Researcher: The target is a bacterial SRPBCC family protein: MRDFHITRQIGAPVEAAWSVLADIDHWPEWTKSVKRVESLSQQPYGVGSRVRVHQPRLRPAVWEVRDWQPSRRFVWQSGVPGLNIVADHVLEPNEHGCMAALHLRYDGPLGAVVGILGKRITTRYLAFEADGLKARAEAAQ

The starting nanobody, numbered sequentially, is: DVQLQASGGGSVQAGGSLRLSCVASQNIYIIFATGWYRQVPGSQRERVALIIGDQIELAGSVEGRFTISRDNAKNSIYLQMNNLKPEDSAVYYCRAFPFGDYWGQGTQVTVSS

Here is the predicted structure of the unmutated complex.
């Protein structure tokens, strides 16, 4: 198992959900999966931006933005030799606000092993992020 | 880099059926988030059907007539279009966003009265 995903219907416009999601410096305020972030690149955030993310029970990791589409999506990537970790964050407008979809993949020779051993923490942290995004975006309405 | 190849379009009389196919050039993961969009010349693309994770959304105008599906083993996404109407005539584009935002080249659907 290398791929993990979660979806949440957000009762807010896609722009409101994006304002929360794209504000990476303040992720610790709304997701229990992130303790602290350190921006390693000049802002504004975009392709090539690098961020050190501190998560409970995990070593700090540097994530690099690979795709950045305001109000739609961003992708960032992290890893070590033998392991690529890719996280894709999609916002899709619908009749009830927007659908958030978070997808994480463990790639490389170690990807399957890390995905198996990390299944519980990965699933839990995706849930924290998706639920926190929903709550924060809806509260701003 | 992912390439999407759309096919299955054509001409059909109203009430007929078509099945659109979209094949990805790379194995795996295209299936997490994928959809079909359509465009009439002079208009913006409109969403017809979307799969995101385990959620499926259909445009109201295709209510119960269209079905979206995917086959991970074949790296393929399908749109089954039944009871076609002339207003369904458009260029249909498949879309996938596993790591980027990828679009097929389009396939023409023409429904005559």
């Amino acid at each position: 198992m290398r791929d993990f995903h979660i979806t949440r219907q957000i009762g807010a416009p896609v722009e409101a959900a994006w304002s929360v999601l794209a504000d990476i410096d303040h992720w610790p305020e709304w997701t229990k999966s992130v303790k602290r972030v350190e921006s390693l690149s000049q802002q504004p955030y975009g392709v090539g931006s690098r961020v050190r993310v501190h998560q409970p029970r995990l070593r700090p990791a540097v994530w690099e933005v690979r795709d950045w589409q305001p109000s739609r999506r961003f992708v960032w990537q992290s890893g070590v030799p033998g392991l690529n970790i890719v996280a894709d964050h999609v916002l899709e407008p619908n009749e009830h606000g927007c659908m958030a979809a978070l997808h994480l993949r463990y790639d490389g020779p170690l990807g399957a092993v890390v995905g198996i051993l990390g299944k519980r923490i990965t699933t839990r942290y995706l849930a924290f992020e998706a639920d926190g995004l929903k709550a924060r975006a809806e509260a701003a309405q | 880099d992912v390439q999407l190849q759309a096919s299955g379009g054509g001409s059909v009389q109203a009430g007929g059926s078509l099945r659109l196919s979209c094949v990805a050039s790379q194995n795996i993961y295209i299936i997490f988030a994928t959809g079909w969009y359509r465009q009439v010349p002079g208009s913006q693309r409109e969403r017809v059907a979307l799969i995101i994770g385990d959620q499926i959304e259909l445009a109201g105008s295709v209510e119960g007539r269209f079905t979206i599906s995917r086959d991970n083993a074949k790296n393929s996404i399908y749109l089954q279009m039944n009871n076609l109407k002339p207003e369904d005539s458009a260029v249909y584009y498949c879309r996938a966003f596993p790591f980027g935002d990828y679009w097929g080249q389009g396939t023409q659907v023409t429904v005559s009265s």

Modeller: Every structure and binding effect discussed here is computed, not measured.

Researcher: What does Y29S+Q55K do to the nanobody?

Modeller: It ranks lower than the starting design, our template. Y29 in CDR1 rests against the target's R105, and Q55 in CDR2 against its M99. The variant cannot be placed reliably, and either mutation could be responsible.

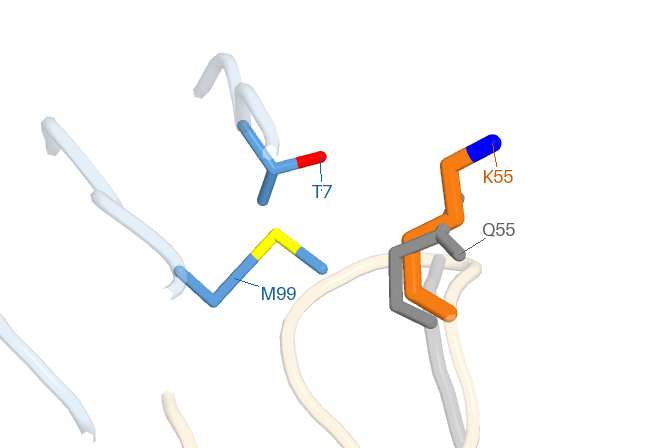
Q55K beside target T7 and M99, with the old side chain gray, the new one orange and target residues blue. The close-ups each come from a single predicted structure, whose polar contacts are dashed; the text counts only contacts that most of the models share.

Researcher: And Q55E alone?

Modeller: It is predicted to bind worse. Glutamate keeps glutamine's shape but brings a charge beside the target's nonpolar M99. With the binding position uncertain, the cause is unclear.

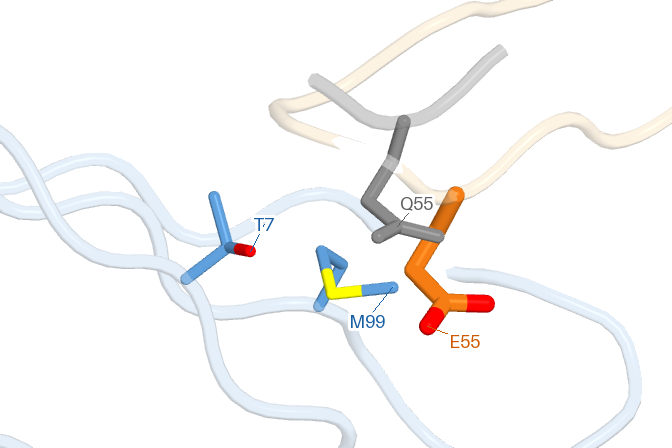
Q55E with target T7 and M99.

Researcher: How about Y29F+F32L, both in CDR1?

Modeller: That ranks far lower, with no dependable placement. The template's F32 lies against target H5, A101 and H103, a patch that leucine may cover less well than a flat ring. Position 29 also loses its hydroxyl, so the effects cannot be separated.

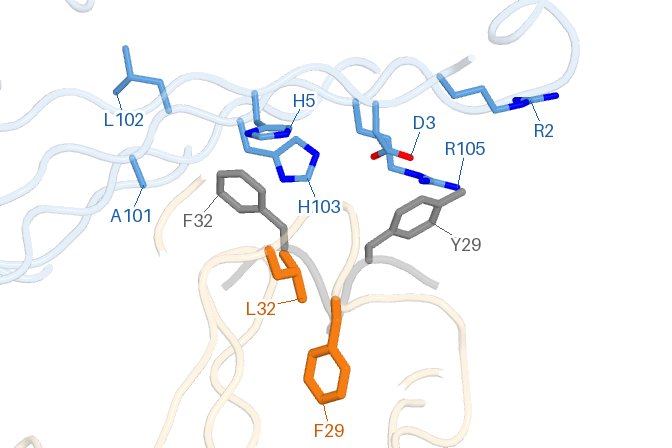
Y29F+F32L near target H5, A101, H103 and R105.

Researcher: What if position 32 stays aromatic, with F32Y?

Modeller: Predicted binding is far worse, and the model finds no convincing complex. Only a hydroxyl is added, which suggests that the patch around target A101 has little room for extra bulk or a polar tip.

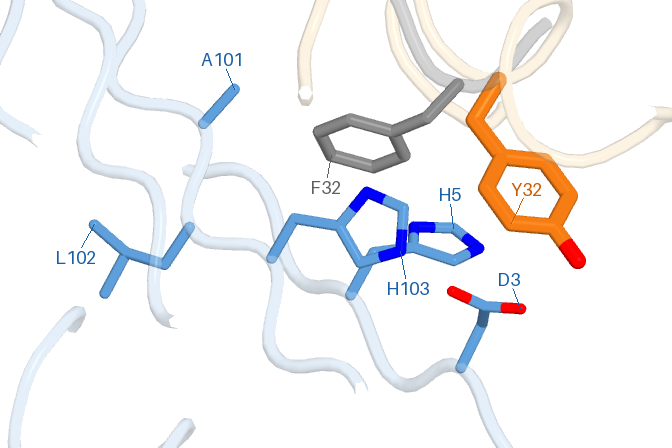
F32Y among target H5, A101, L102 and H103.

Researcher: What happens with Y29D+F32H?

Modeller: This variant ranks far worse and has no reliable pose. Aspartate could in principle pair with target R105, but it removes a ring, while histidine makes position 32 smaller and more polar. Neither can be blamed individually.

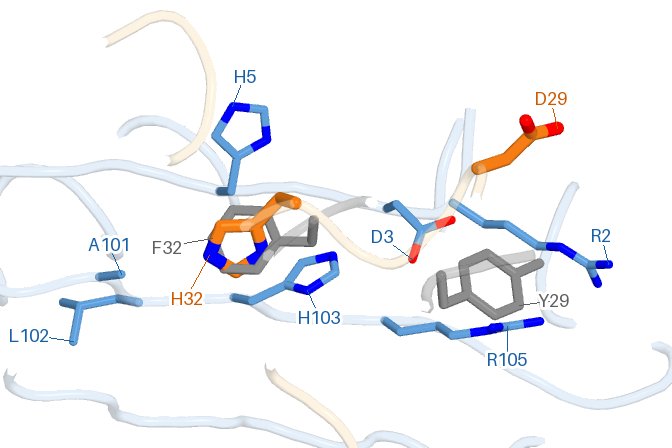
Y29D+F32H near target H5, A101, H103 and R105.

Researcher: What about G100L in CDR3?

Modeller: It is predicted to diminish binding sharply. The backbone of G100 hydrogen-bonds to target R73, whereas the variant cannot be positioned with confidence. Leucine may crowd the site or prevent a loop shape that glycine allows.

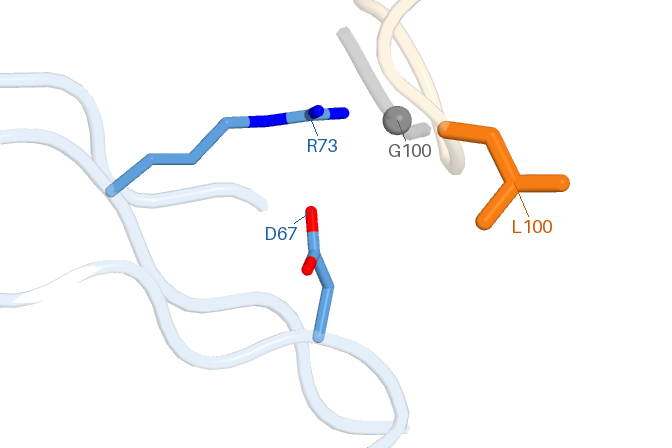
G100L with target D67 and R73.

Researcher: How does Y29H fare?

Modeller: It ranks about the same, so the template stays. Histidine only grazes target R105, where tyrosine sat against it, so close packing there seems dispensable in this design.

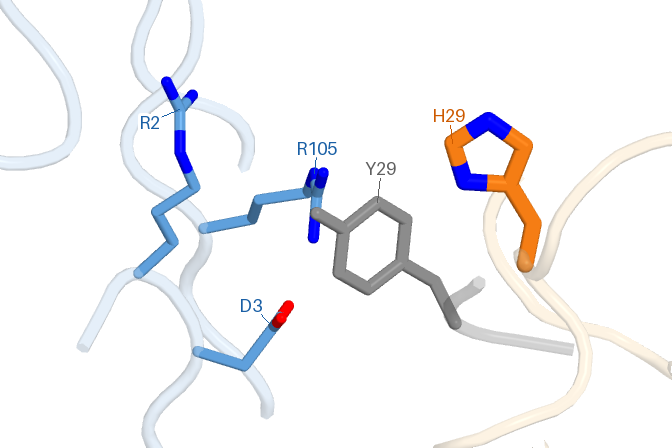
Y29H with target R2, D3 and R105.

Researcher: And P98Y, in CDR3?

Modeller: That ranks higher and becomes the template. Proline hardly reached target R73, D88 and H103. Tyrosine lays its ring against H103 and hydrogen-bonds to R105, gains that plausibly outweigh the lost bond between the nanobody's F97 backbone and R73.

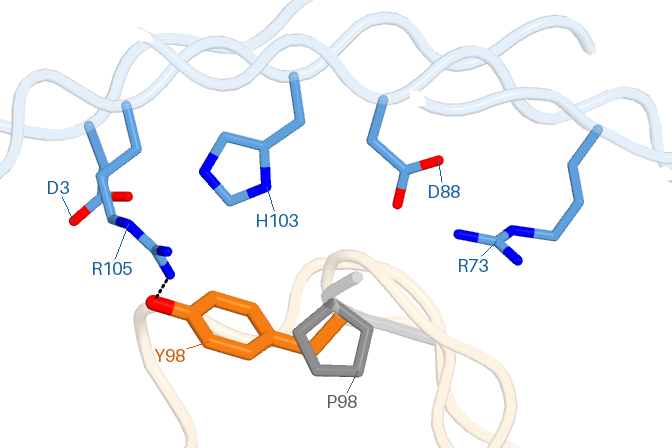
P98Y among target D3, R73, D88, H103 and R105.

Researcher: What does I52L+E57L do in CDR2?

Modeller: The pair is predicted to boost binding, and both mutations join the template. L52 keeps isoleucine's contacts with target M99 and A101, though not E92. Position 57 gives up a hydrogen bond to target N94 and rests against E92 instead. Elsewhere, the nanobody's D54 gains a hydrogen bond to T7, and its F99 backbone loses one to D88. Removing a negative charge near E92 may help, but neither mutation is tested alone.

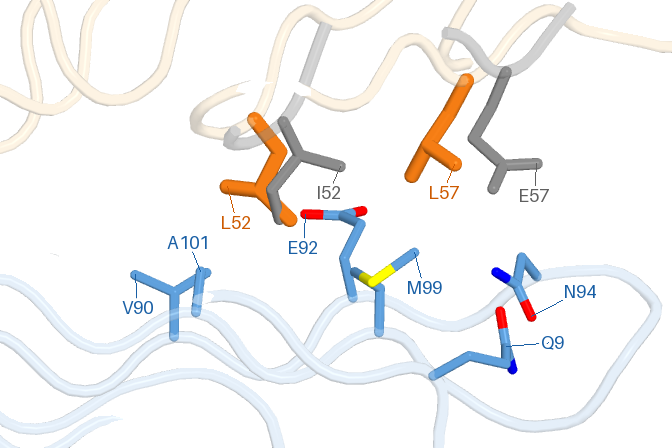
I52L+E57L near target V90, E92, N94, M99 and A101.

Researcher: What about a larger ring, F32W?

Modeller: It ranks lower. Tryptophan still touches target A101 and H103, but exchanges H5 and L102 for D88 and V90. I infer that this site fits phenylalanine's size and shape more closely.

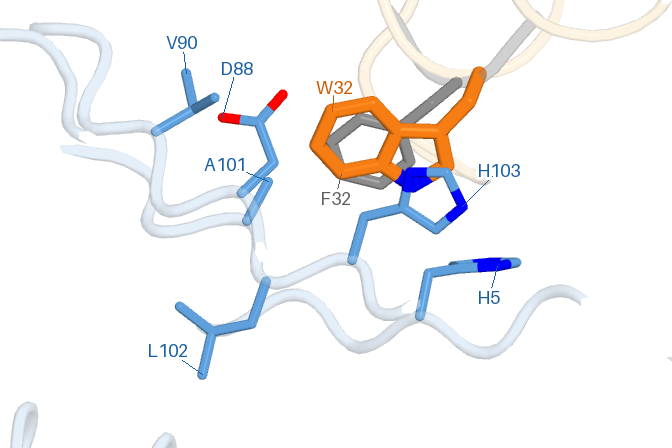
F32W among target H5, D88, V90, A101, L102 and H103.

Researcher: And D101A in CDR3?

Modeller: It is predicted to bind far worse, with no trustworthy placement. The nanobody's D101 only brushes target Q69 and R73 in this template, so its contacts don't explain the drop. It might help shape the loop.

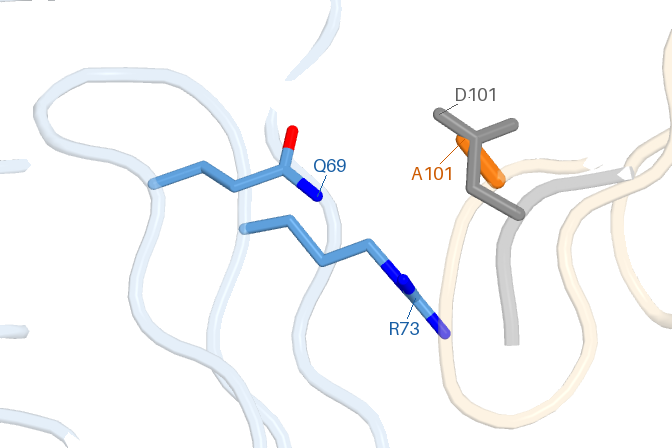
D101A, laid onto the template's pose, with target Q69 and R73.

Researcher: How does F97M compare?

Modeller: It ranks better and is carried into the template. Phenylalanine leaned on target V90, whereas methionine lies against R73, and the nanobody's G100 regains its backbone hydrogen bond to that arginine. The flexible side chain may let CDR3 settle more comfortably.

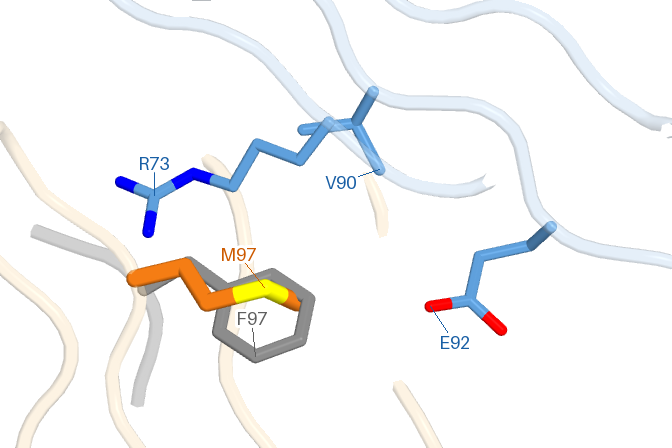
F97M with target R73, V90 and E92.

Researcher: What does Q55E do on this template?

Modeller: The ranking is essentially unchanged, so Q55 stays. Both side chains touch target T7 and M99. The nanobody's D54 loses its bond to T7, while F32 picks up contact with D88. Since this mutation ranks lower on the starting design, its effect appears to depend on the surrounding interface.

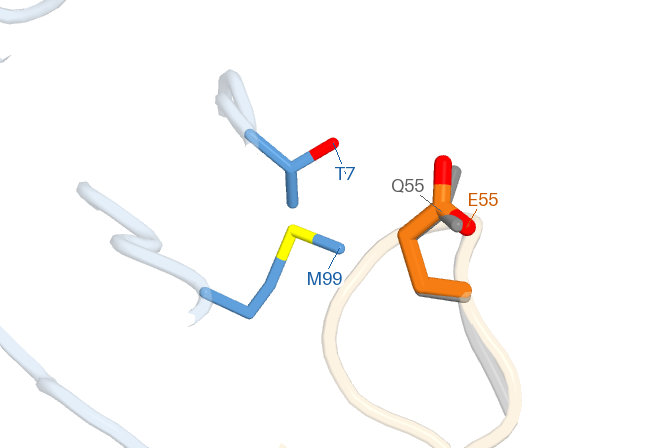
Q55E beside target T7 and M99.

Researcher: What about R95Y+D101S in CDR3?

Modeller: Together they rank far lower. R95 only skims target Q69 and E92, and tyrosine makes no lasting contact. D101 now hydrogen-bonds to Q69, despite sitting near the like-charged D67, while serine merely grazes R73. The G100 bond to R73 also disappears, although the nanobody's R47 gains packing against E92. The result echoes D101A, but R95Y may contribute too.

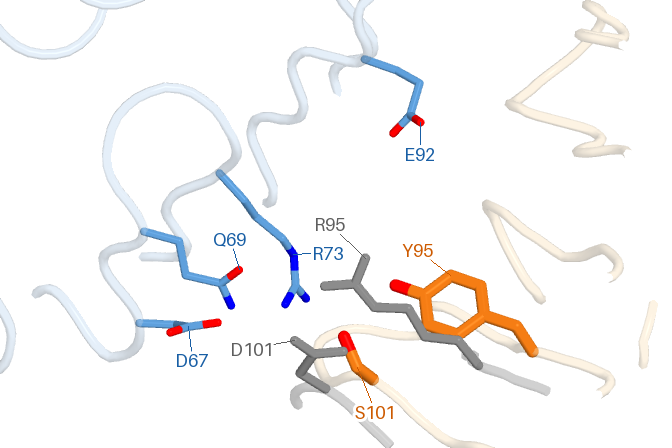
R95Y+D101S with target D67, Q69, R73 and E92.

Researcher: And Y29S+Q55E?

Modeller: That is predicted to bind worse. Serine loses tyrosine's contact with target R105, while E55 still meets T7 and M99. The nanobody's D54 again loses its T7 bond, and F99 gains contacts with D88 and H103. Because Q55E alone is neutral on this template, suspicion falls on Y29S, at least in this combination.

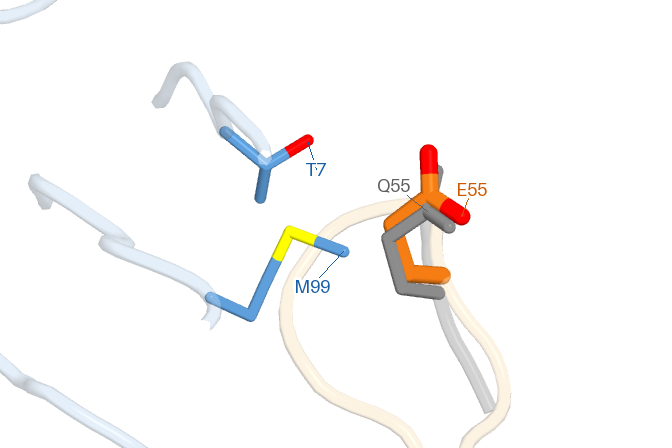
The Q55E mutation of this variant, with target T7 and M99.

Researcher: What happens with L57R in CDR2?

Modeller: It ranks far worse. Leucine rests against target E92, and although arginine could in principle form a salt bridge there, no reliable complex emerges. A long, charged side chain may fit poorly where a compact, nonpolar one sits.

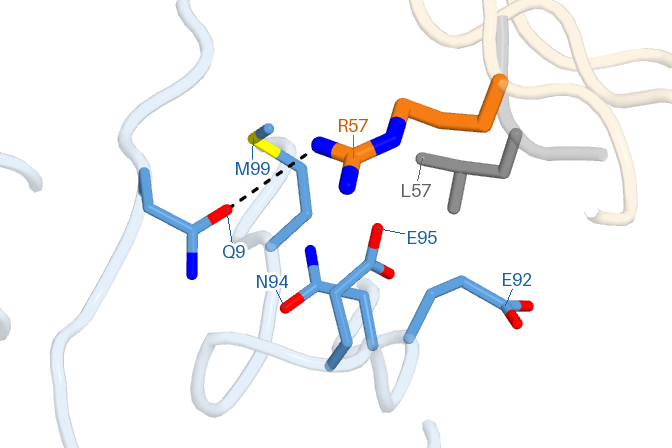
L57R near target E92, N94, E95 and M99.

Researcher: And L50R, also in CDR2?

Modeller: Predicted binding is greatly diminished, and the pose is uncertain. L50 also lies against target E92, which already pairs with the nanobody's framework R47. Another arginine might crowd that pair or repel R47.

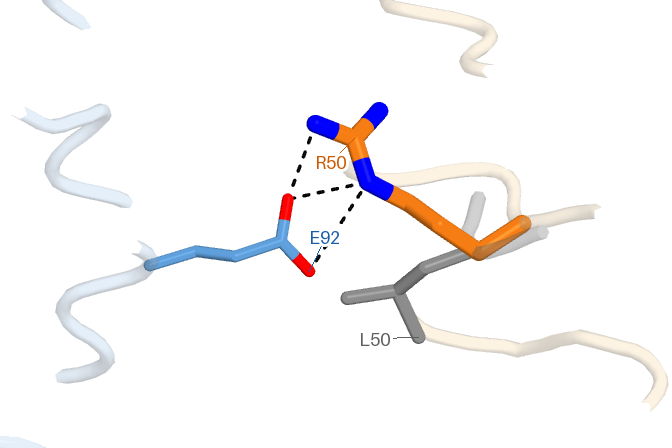
L50R beside target E92.

Researcher: Which design is best overall?

Modeller: The template carrying I52L+E57L+F97M+P98Y, which ranks far higher than the start and has a confidently predicted interface: DVQLQASGGGSVQAGGSLRLSCVASQNIYIIFATGWYRQVPGSQRERVALILGDQILLAGSVEGRFTISRDNAKNSIYLQMNNLKPEDSAVYYCRAMYFGDYWGQGTQVTVSS

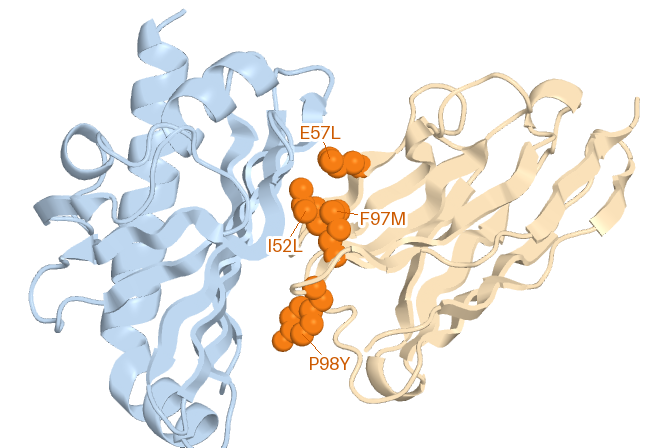
The final complex, with the target pale blue, the nanobody pale orange and the side chains that differ from the start as orange spheres.

Researcher: So what does this target want from a binder?

Modeller: The predictions favor close packing across its strands, supported by a few polar bonds. Phenylalanine at nanobody position 32 covers target H5, V90, A101, L102 and H103. Leucines at 50, 52 and 57 surround target E92, while R47 supplies the salt bridge and bonds to the P93 backbone. Nearby, the nanobody's D54 bonds to T7, and Q55 touches T7 and M99.

In CDR3, they favor flexible methionine at 97 against target R73, and tyrosine at 98, which meets H103 and hydrogen-bonds to D3 and R105. The backbones of F99 and G100 hold R73, and aspartate at 101 bonds to Q69. Position 29, near R105, appears to accept tyrosine or histidine.

They disfavor replacing F32, even with another aromatic, putting leucine at 100, giving up D101, and probably shrinking position 29 to serine. Arginine at 50 or 57 is also best avoided: an opposite charge near target E92 does not by itself improve predicted binding.